Scientist: The target is a CoA-binding protein from Xanthomonas, or possibly one domain of it: MSTYHLQQVFRPSTVAVVGGSPRERSAGRAVVRNLRAAGFPGRIGWVSPRYSEIDGVRTVARLTDLPWVPDLVVITAPARIVPRIVSIAARRGVAAAIILTAGLGSGPGSPAARMESAARAKGMRIFTLLYFHAMTPELQLI

The starting design is a 63-residue minibinder: MNEKEEKVFTAGSVLIVNLVKNGAEIFPGLSEEETIREIKKILDKQIEKYKKEYGVKLEIKIT

Predicted structure:
């Protein structure tokens, strides 16, 4: 069961990036640009509710507006809405999600706990980047 | 977005590209546990590059 999803993380035919804006420091924009520069041979979908086009690439407003189910979703959306996006992806049969969003927290009721519960309910695998350096109060002393 | 958040998003975007490029080569015939371990090795190698270059701590959680 769980092993069949790993091919879709590492050999996706289709990737959807959720999040992004035309701003220079947009993580979603960077992901799409990097996938294209790397010569990703598959299909890239871009979900951005506020912009219908970024860098000449058309976007859709919602993940469900894509006419195909992505093998992999990459999520850069704000932490508060990540659990909802994960739930939608899991229900559609997306095999895995990679979460780049910061500020997911920990413990009961956090966005992290809620997204993990939603993915587990459908057997969707989640890869989360955990960021420990920039969030400590000691680093804010400068 | 502050400078440290920008570094984290930059590291994340490069990691995703490398994961997509490298994963096609790696996993015929492994058990689930072996496959997860190999995924983790690949991701950790890329993260070490960013830890050295930017002085940040990153981990990947797989759930």
């Amino acid at each position: 069961m769980s092993t069949y999803h790993l091919q879709q993380v590492f050999r996706p035919s289709t990737v959807a990036v959720v999040g992004g804006s035309p701003r220079e420091r947009s993580a979603g924009r960077a992901v799409v640009r990097n996938l294209r520069a790397a010569g990703f041979p598959g299909r890239i979908g871009w979900v951005s509710p506020r912009y219908s086009e970024i860098d000449g690439v058309r976007t859709v407003a919602r993940l469900t507006d894509l006419p195909w189910v992505p093998d992999l979703v990459v999520i850069t959306a704000p932490a508060r809405i990540v659990p909802r996006i994960v739930s939608i992806a899991a229900r559609r049969g997306v095999a895995a999600a990679i979460i780049l969003t910061a500020g997911l927290g920990s413990g009961p009721g956090s966005p992290a706990a809620r997204m993990e519960s939603a993915a587990r309910a459908k057997g969707m695998r989640i890869f989360t980047l955990l960021y420990f350096h920039a969030m400590t109060p000691e680093l804010q002393l400068i | 977005m502050n400078e440290k958040e920008e570094k984290v998003f930059t590291a994340g975007s490069v990691l995703i590209v490398n994961l997509v490029k490298n994963g096609a080569e790696i996993f015929p015939g492994l058990s689930e546990e072996e496959t997860i371990r190999e995924i983790k090795k690949i991701l950790d190698k890329q993260i070490e590059k960013y830890k050295k270059e930017y002085g940040v701590k990153l981990e990947i959680k797989i759930t």

What does the site look like?

Colleague: It is largely hydrophobic. The target's helices contribute Val9, Phe10 and Val31, its loops Pro12, Phe40 and Leu100, and a strand runs from Arg125 to Phe132. Its Arg23, Arg25 and Arg125 add positive charge. All structures and outcomes here are predicted by a model, and none is measured.

Scientist: The first trial gives the binder p.Glu25Pro in helix 1 and p.Thr35Val in helix 2. What happens?

Colleague: The starting design has no reliable placement on the target, so neither residue has known contacts. The pair is predicted to be neutral. The parent, meaning the best design so far, stays the same, since only gains are carried forward.

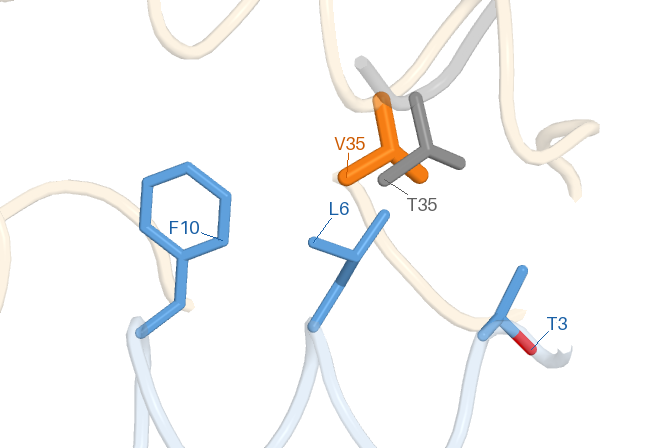
The p.Thr35Val edit, with the old side chain gray, the new one orange, and target Thr3, Leu6 and Phe10 blue. The close-ups each come from a single predicted structure, whose polar contacts are dashed; the text goes by what most predictions agree on, which may be fewer bonds.

Scientist: What about p.Ala24Glu in helix 1, p.Phe27Ile in a loop and p.Lys61Ile in the binder's strand?

Colleague: Predicted binding is about unchanged, and the placement remains uncertain.

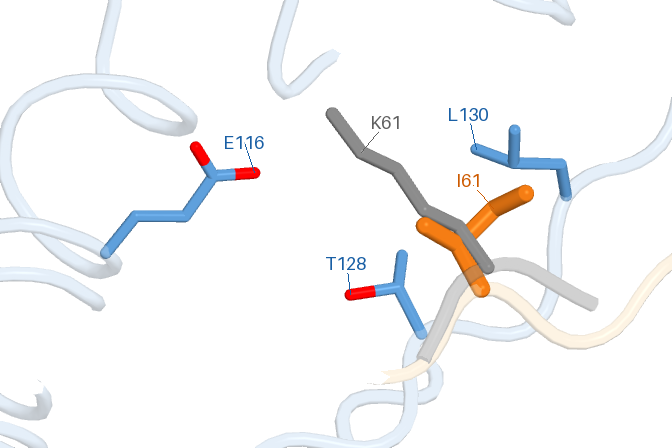
The p.Lys61Ile edit with target Glu116, Thr128 and Leu130.

Scientist: And p.Ile16Ser and p.Leu19Ser in helix 1, with p.Glu32Lys in helix 2?

Colleague: That is a predicted loss. There are no dependable contacts to explain it, though two serines may remove hydrophobic bulk the helix needs.

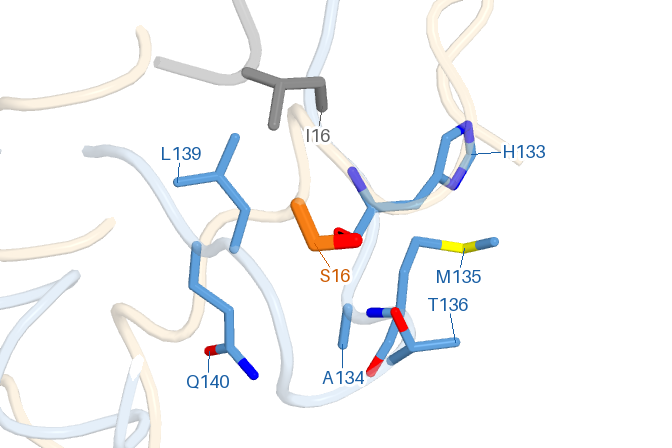
The p.Ile16Ser edit near target His133, Ala134 and Met135, with the old binder overlaid on the new pose.

Scientist: How do p.Leu15Asn in helix 1 and p.Ile62Gln in the strand fare?

Colleague: The design is less likely to bind, by the model. Again hydrophobic residues turn polar, but without a trustworthy pose that explanation is a guess.

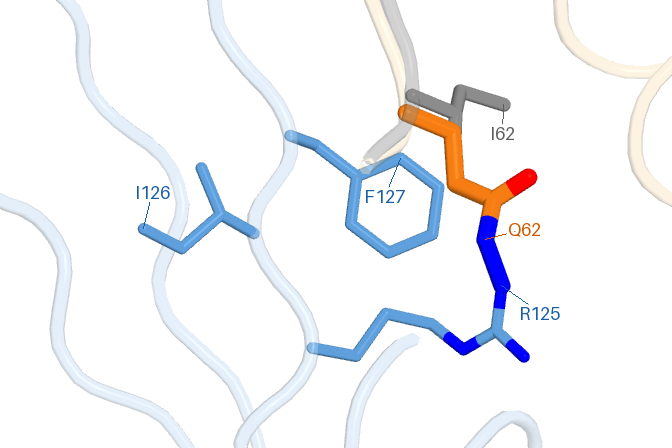
The p.Ile62Gln edit with target Arg125, Ile126 and Phe127.

Scientist: What of p.Ile16Asn in helix 1, with p.Glu59Arg and p.Lys61Tyr in the strand?

Colleague: They are predicted to be deleterious. The binder still has no settled position, so contacts offer no reason.

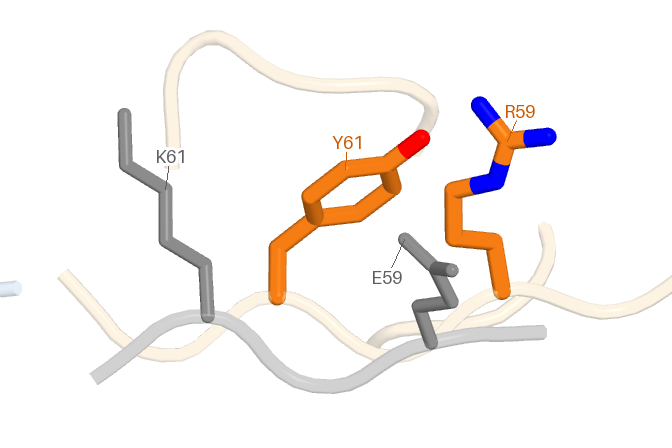
The p.Lys61Tyr and p.Glu59Arg edits, with the old binder overlaid on the new pose and no target residue near enough to draw.

Scientist: And p.Leu19Val in helix 1, with p.Leu58Ile and p.Ile62Glu in the strand?

Colleague: These are predicted to weaken binding. Charging position 62 is the sharpest chemical change, but the pose is too uncertain to assign blame.

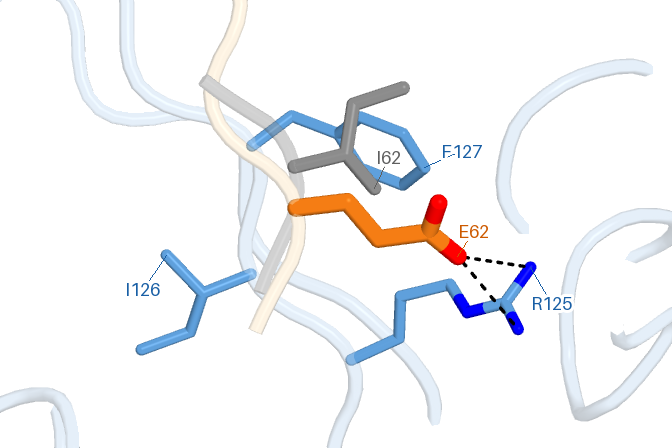
The p.Ile62Glu edit with target Arg125, Ile126 and Phe127.

Scientist: What about p.Phe9Tyr and p.Lys21Ile in helix 1, with p.Lys61Glu in the strand?

Colleague: That is a large predicted gain, and it becomes the parent, now with a defined pose. Binder Tyr9 lies against target Leu100, Leu129 and Tyr131 and hydrogen-bonds to the Leu100 backbone. Binder Ile21 meets target Pro12 and Phe40, a nonpolar patch that probably suits it better than lysine. Binder Glu61 pairs backbone to backbone with target Thr128, despite the like charge of target Glu116 nearby. No edit can be credited alone.

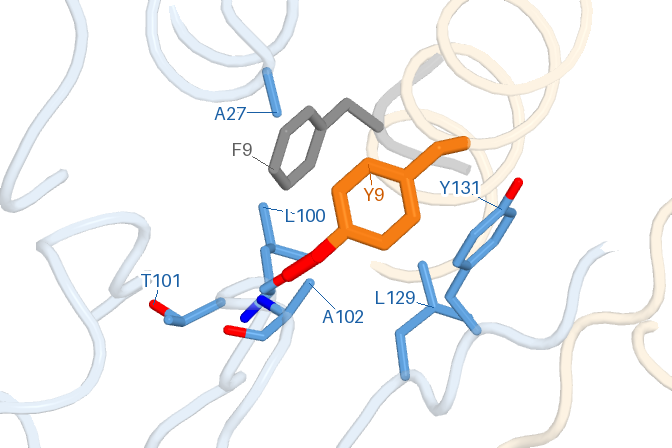
The p.Phe9Tyr edit with target Leu100, Leu129 and Tyr131.

Scientist: Next come p.Asn22Tyr in helix 1 and p.Lys51Tyr in helix 2. What do they replace?

Colleague: Binder Asn22 only grazes target Phe10, and Lys51 has no consistent partner. The pair is predicted to be beneficial and is carried forward. Binder Tyr22 rests on target Phe40, Tyr51 brushes target Ala134, and Ile21 now also reaches target Val15 and Leu35. Wider hydrophobic coverage may be the reason.

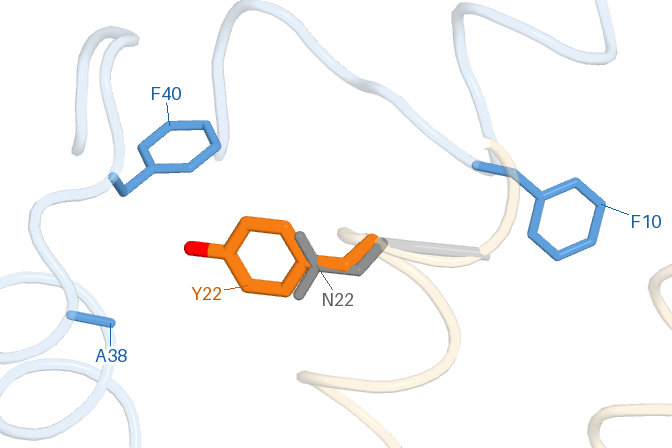
The p.Asn22Tyr edit with target Phe10, Ala38 and Phe40.

Scientist: What about p.Val20Leu, p.Ala24Gln and p.Glu32His?

Colleague: In helix 1, binder Val20 sits among target Val9, Phe10, Ile98 and Phe127, and Ala24 shares a backbone hydrogen bond with target Phe10. Binder Glu32 forms a salt bridge with target Arg125. The edits are predicted to weaken binding greatly. Leu20 loses target Phe10, Gln24 loses the backbone bond, and His32 trades the bridge for packing on target Leu6, Gln7 and Phe10. Crowding and lost charge pairing could both contribute.

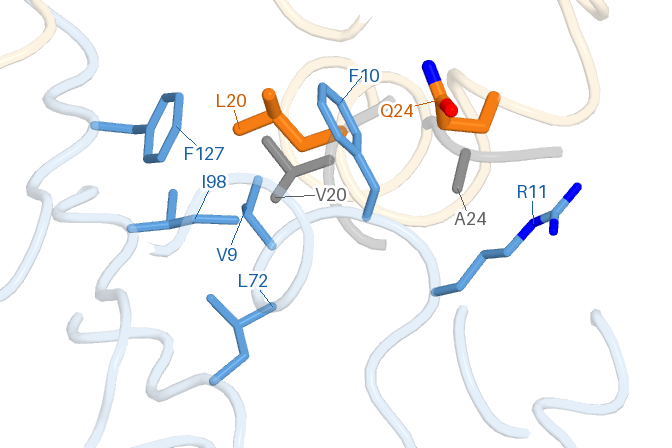
The p.Val20Leu and p.Ala24Gln edits with target Val9, Phe10, Ile98 and Phe127.

Scientist: And p.Leu58Val, p.Glu59Phe and p.Ile60Lys, all in the strand?

Colleague: The old residues lie along target Leu129 to Phe132, with binder Glu59 backbone-bonded to target Leu130. The variant is far less likely to bind, by the model. The binder shifts and none of the new residues holds a contact, suggesting that the strand pairing is disrupted.

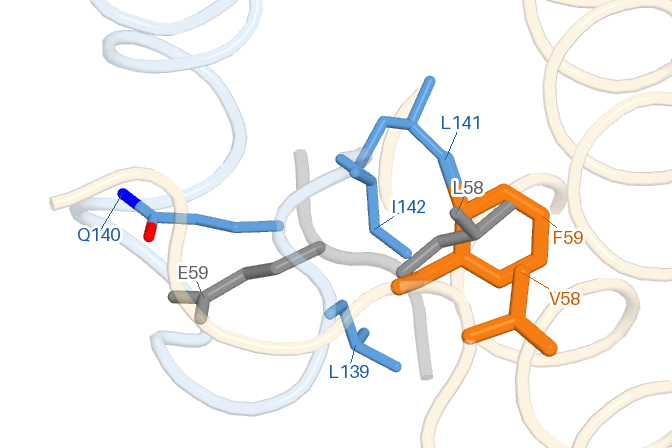
The p.Glu59Phe and p.Leu58Val edits near target Leu139 to Ile142, with the old binder overlaid on the new pose.

Scientist: How about p.Met1Thr, p.Glu32Lys and p.Ile60Val?

Colleague: The binder's terminal Met1 touches target Tyr131, Glu32 pairs with target Arg125, and Ile60 touches target Leu129. The predicted loss is large, and no reliable pose remains. Lysine might repel that arginine, though its effect is not isolated.

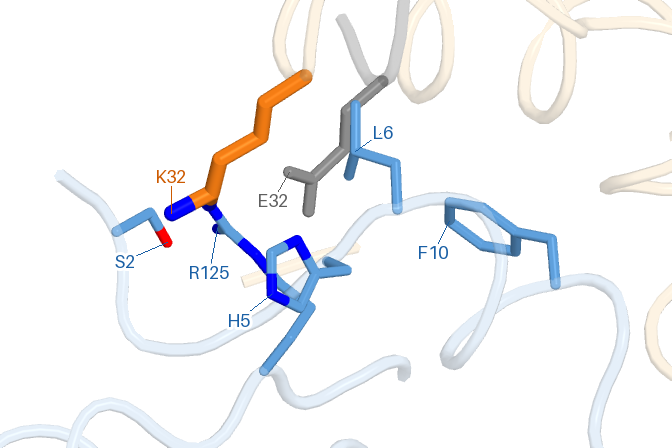
The p.Glu32Lys edit with target His5, Leu6, Phe10 and Arg125.

Scientist: What do p.Glu5Arg, p.Ala24Ser and p.Tyr51Ser do?

Colleague: Binder Glu5, in helix 1, hydrogen-bonds to target Tyr131, Ala24 holds target Phe10, and Tyr51 skims target Ala134. The set is predicted to be strongly deleterious. The binder moves, leaving Arg5 and Ser24 with glancing contacts and Ser51 with nothing stable. Its Glu6 also loses a salt bridge to target Arg23, so the damage seems to spread beyond the edited positions.

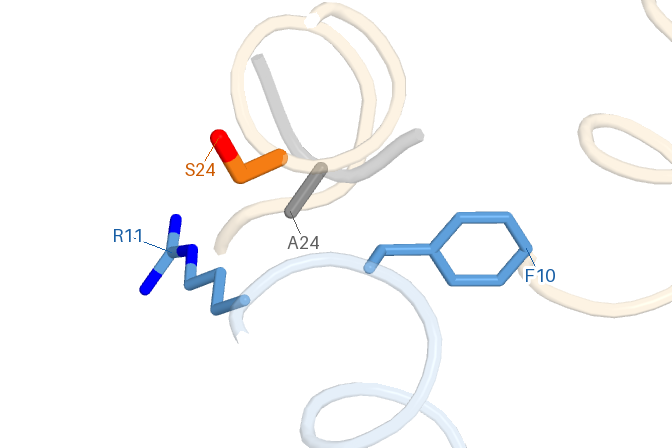
The p.Ala24Ser edit with target Phe10 and Arg11.

Scientist: And p.Met1Gln, p.Leu58Ala and p.Glu61Arg?

Colleague: Binder Met1 and Leu58 both contact target Tyr131, Leu58 also meets target Leu129, and Glu61 pairs with target Thr128 near Glu116. This is a large predicted loss, with the placement again uncertain. Reduced packing around target Tyr131 may outweigh any relief of charge repulsion.

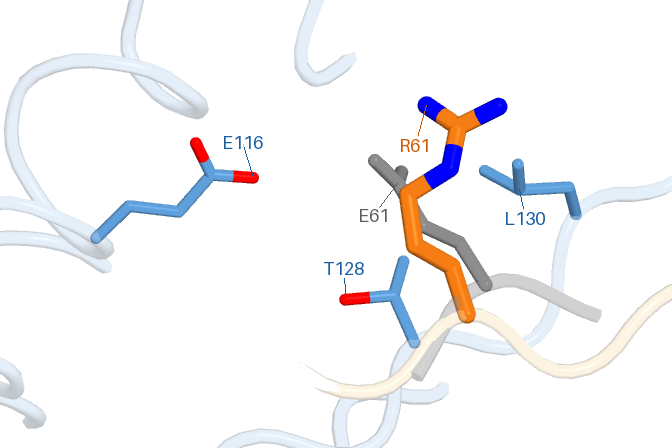
The p.Glu61Arg edit with target Glu116, Thr128 and Leu130.

Scientist: What about p.Lys7Glu, p.Val20Tyr and p.Glu61Lys?

Colleague: Binder Lys7, in helix 1, and Glu61 face like charges, target Arg25 and Glu116, while Val20 occupies its hydrophobic patch. The edits are predicted to weaken binding. Yet both charge swaps create salt bridges, and Tyr20 reaches target Pro12, Leu72 and Ala96 and bonds to the target's Val9 backbone. Binder Gly23 and Ala24, however, lose their backbone bonds to target Phe10, perhaps displaced by the larger ring.

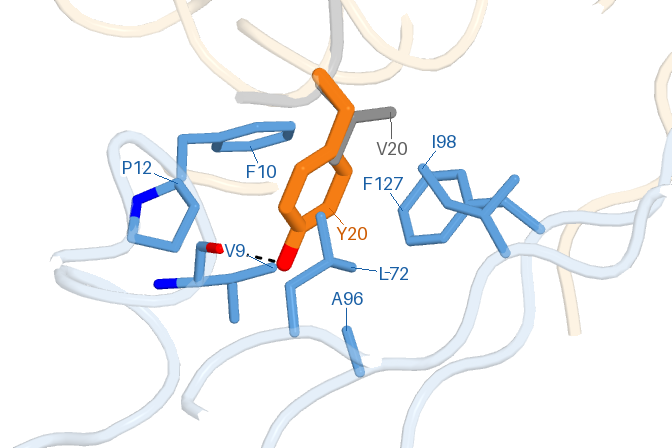
The p.Val20Tyr edit with target Val9, Phe10, Pro12, Leu72 and Ala96.

Scientist: And if p.Val20Tyr comes with p.Tyr9Phe and p.Tyr22Phe?

Colleague: In the parent, Val20 sits as before, Tyr9 bonds to the backbones of target Leu100 and Leu129, and Tyr22 leans on target Phe40. The result is a predicted loss. Binder Phe9 keeps its packing but lacks the hydroxyl for those bonds, Phe22 moves to target Ala38, and Tyr20 again spreads widely. Both Tyr20 trials lose, hinting that it is oversized, but the missing hydroxyls could matter too.

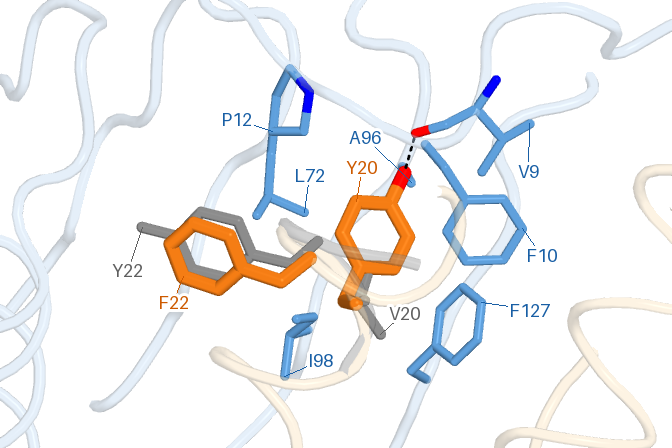
The p.Val20Tyr and p.Tyr22Phe edits with target Val9, Phe10, Pro12 and Ile98.

Scientist: What happens with p.Leu30Phe, p.Ile39Arg and p.Thr63Val?

Colleague: The binder's loop residue Leu30 grazes target Leu6, Ile39 in helix 2 presses on target Phe10, and Thr63 backbone-pairs with target Ile126. By the model, binding becomes far less likely, and no dependable pose survives. Placing arginine's charge against target Phe10 is a plausible cause.

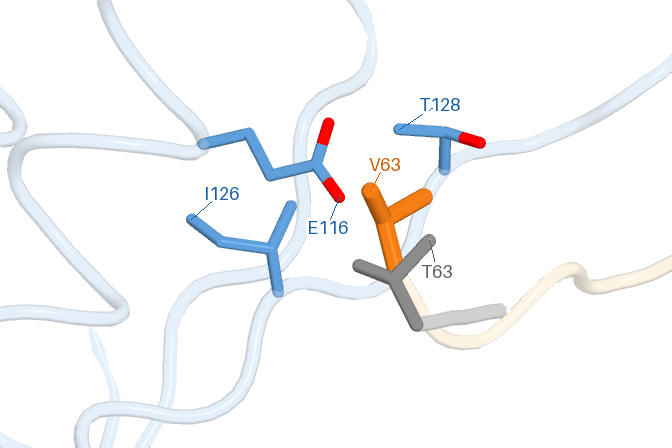
The p.Thr63Val edit with target Glu116, Ile126 and Thr128.

Scientist: And p.Glu3Met, p.Glu59Leu and p.Glu61Arg?

Colleague: Binder Glu3, in helix 1, forms a salt bridge with target Arg25, while Glu59 and Glu61 pair with the target's strand. The edits are predicted to be strongly deleterious, leaving the pose unresolved. Losing the bridge may contribute, but the new residues could still make backbone bonds, so the contacts explain this only partly.

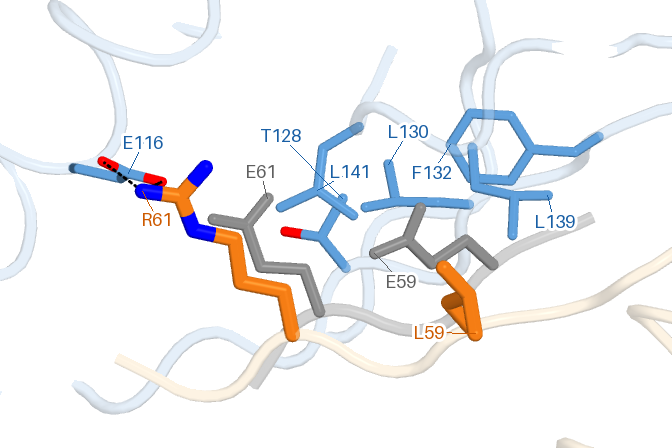
The p.Glu61Arg and p.Glu59Leu edits with target Glu116, Thr128, Leu130 and Phe132.

Scientist: What about p.Ser13Ala and p.Val14Asn in helix 1, with p.Ile47Phe in helix 2?

Colleague: Binder Ser13 touches target Leu100, Val14 touches target Ala30, Val31 and Asn34, and Ile47 has no lasting target contact. The edits are predicted to strengthen binding and are kept. Ala13 stays on target Leu100, Asn14 retains only target Asn34, and Phe47 reaches target Leu129, as does binder Ile16. Better nonpolar packing around those leucines may explain the joint gain.

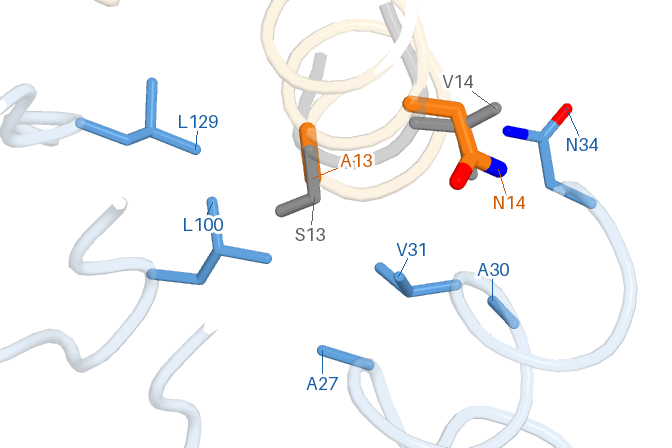
The p.Val14Asn and p.Ser13Ala edits with target Ala30, Val31, Asn34 and Leu100.

Scientist: Which design is best overall?

Colleague: That one, carrying p.Phe9Tyr, p.Ser13Ala, p.Val14Asn, p.Lys21Ile, p.Asn22Tyr, p.Ile47Phe, p.Lys51Tyr and p.Lys61Glu: MNEKEEKVYTAGANLIVNLVIYGAEIFPGLSEEETIREIKKILDKQFEKYYKEYGVKLEIEIT

By the model, it is far more likely to bind than the start, and its interface is confidently placed.

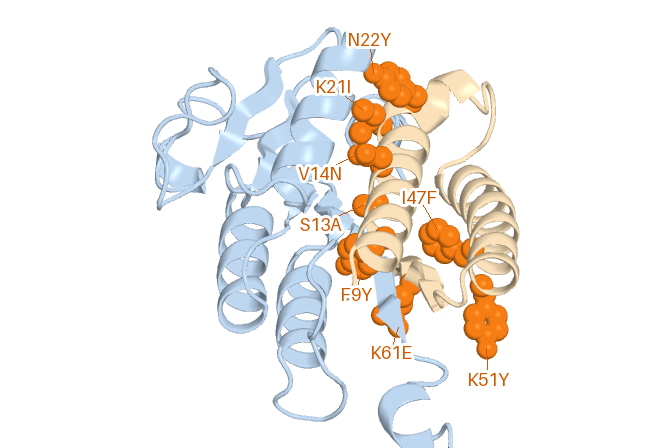
The whole final complex, with the target pale blue, the binder pale orange and side chains that differ from the start as orange spheres.

Scientist: So what does this target want from a binder?

Colleague: The predictions favor hydrophobic helical faces beside a paired strand, though combined edits make each positional preference an inference. On helix 1, they favor tyrosine at 9, packing on target Leu129 and Tyr131 while bonding to the target's Leu100 backbone, and alanine at 13. They favor compact valine at 20, isoleucine at 21 against target Pro12 and Phe40, and small Gly23 and Ala24, whose backbones bond to target Phe10. On helix 2, nonpolar Ile39 and Phe47 cover target Phe10 and Leu129.

Binder residues 57 to 63 pair with the target's strand, with hydrophobic side chains at 58, 60 and 62. Acidic residues meet the arginines: binder Glu6 for target Arg23 and Arg25, and binder Glu32 and Glu33 for target Arg125.

The predictions disfavor designs that enlarge binder positions 20 or 24, put positive charge at 32, 39, 60 or 61, or trim Leu58 and Ile60. Extra contacts and salt bridges do not ensure a predicted gain, particularly when backbone hydrogen bonds are lost along the way.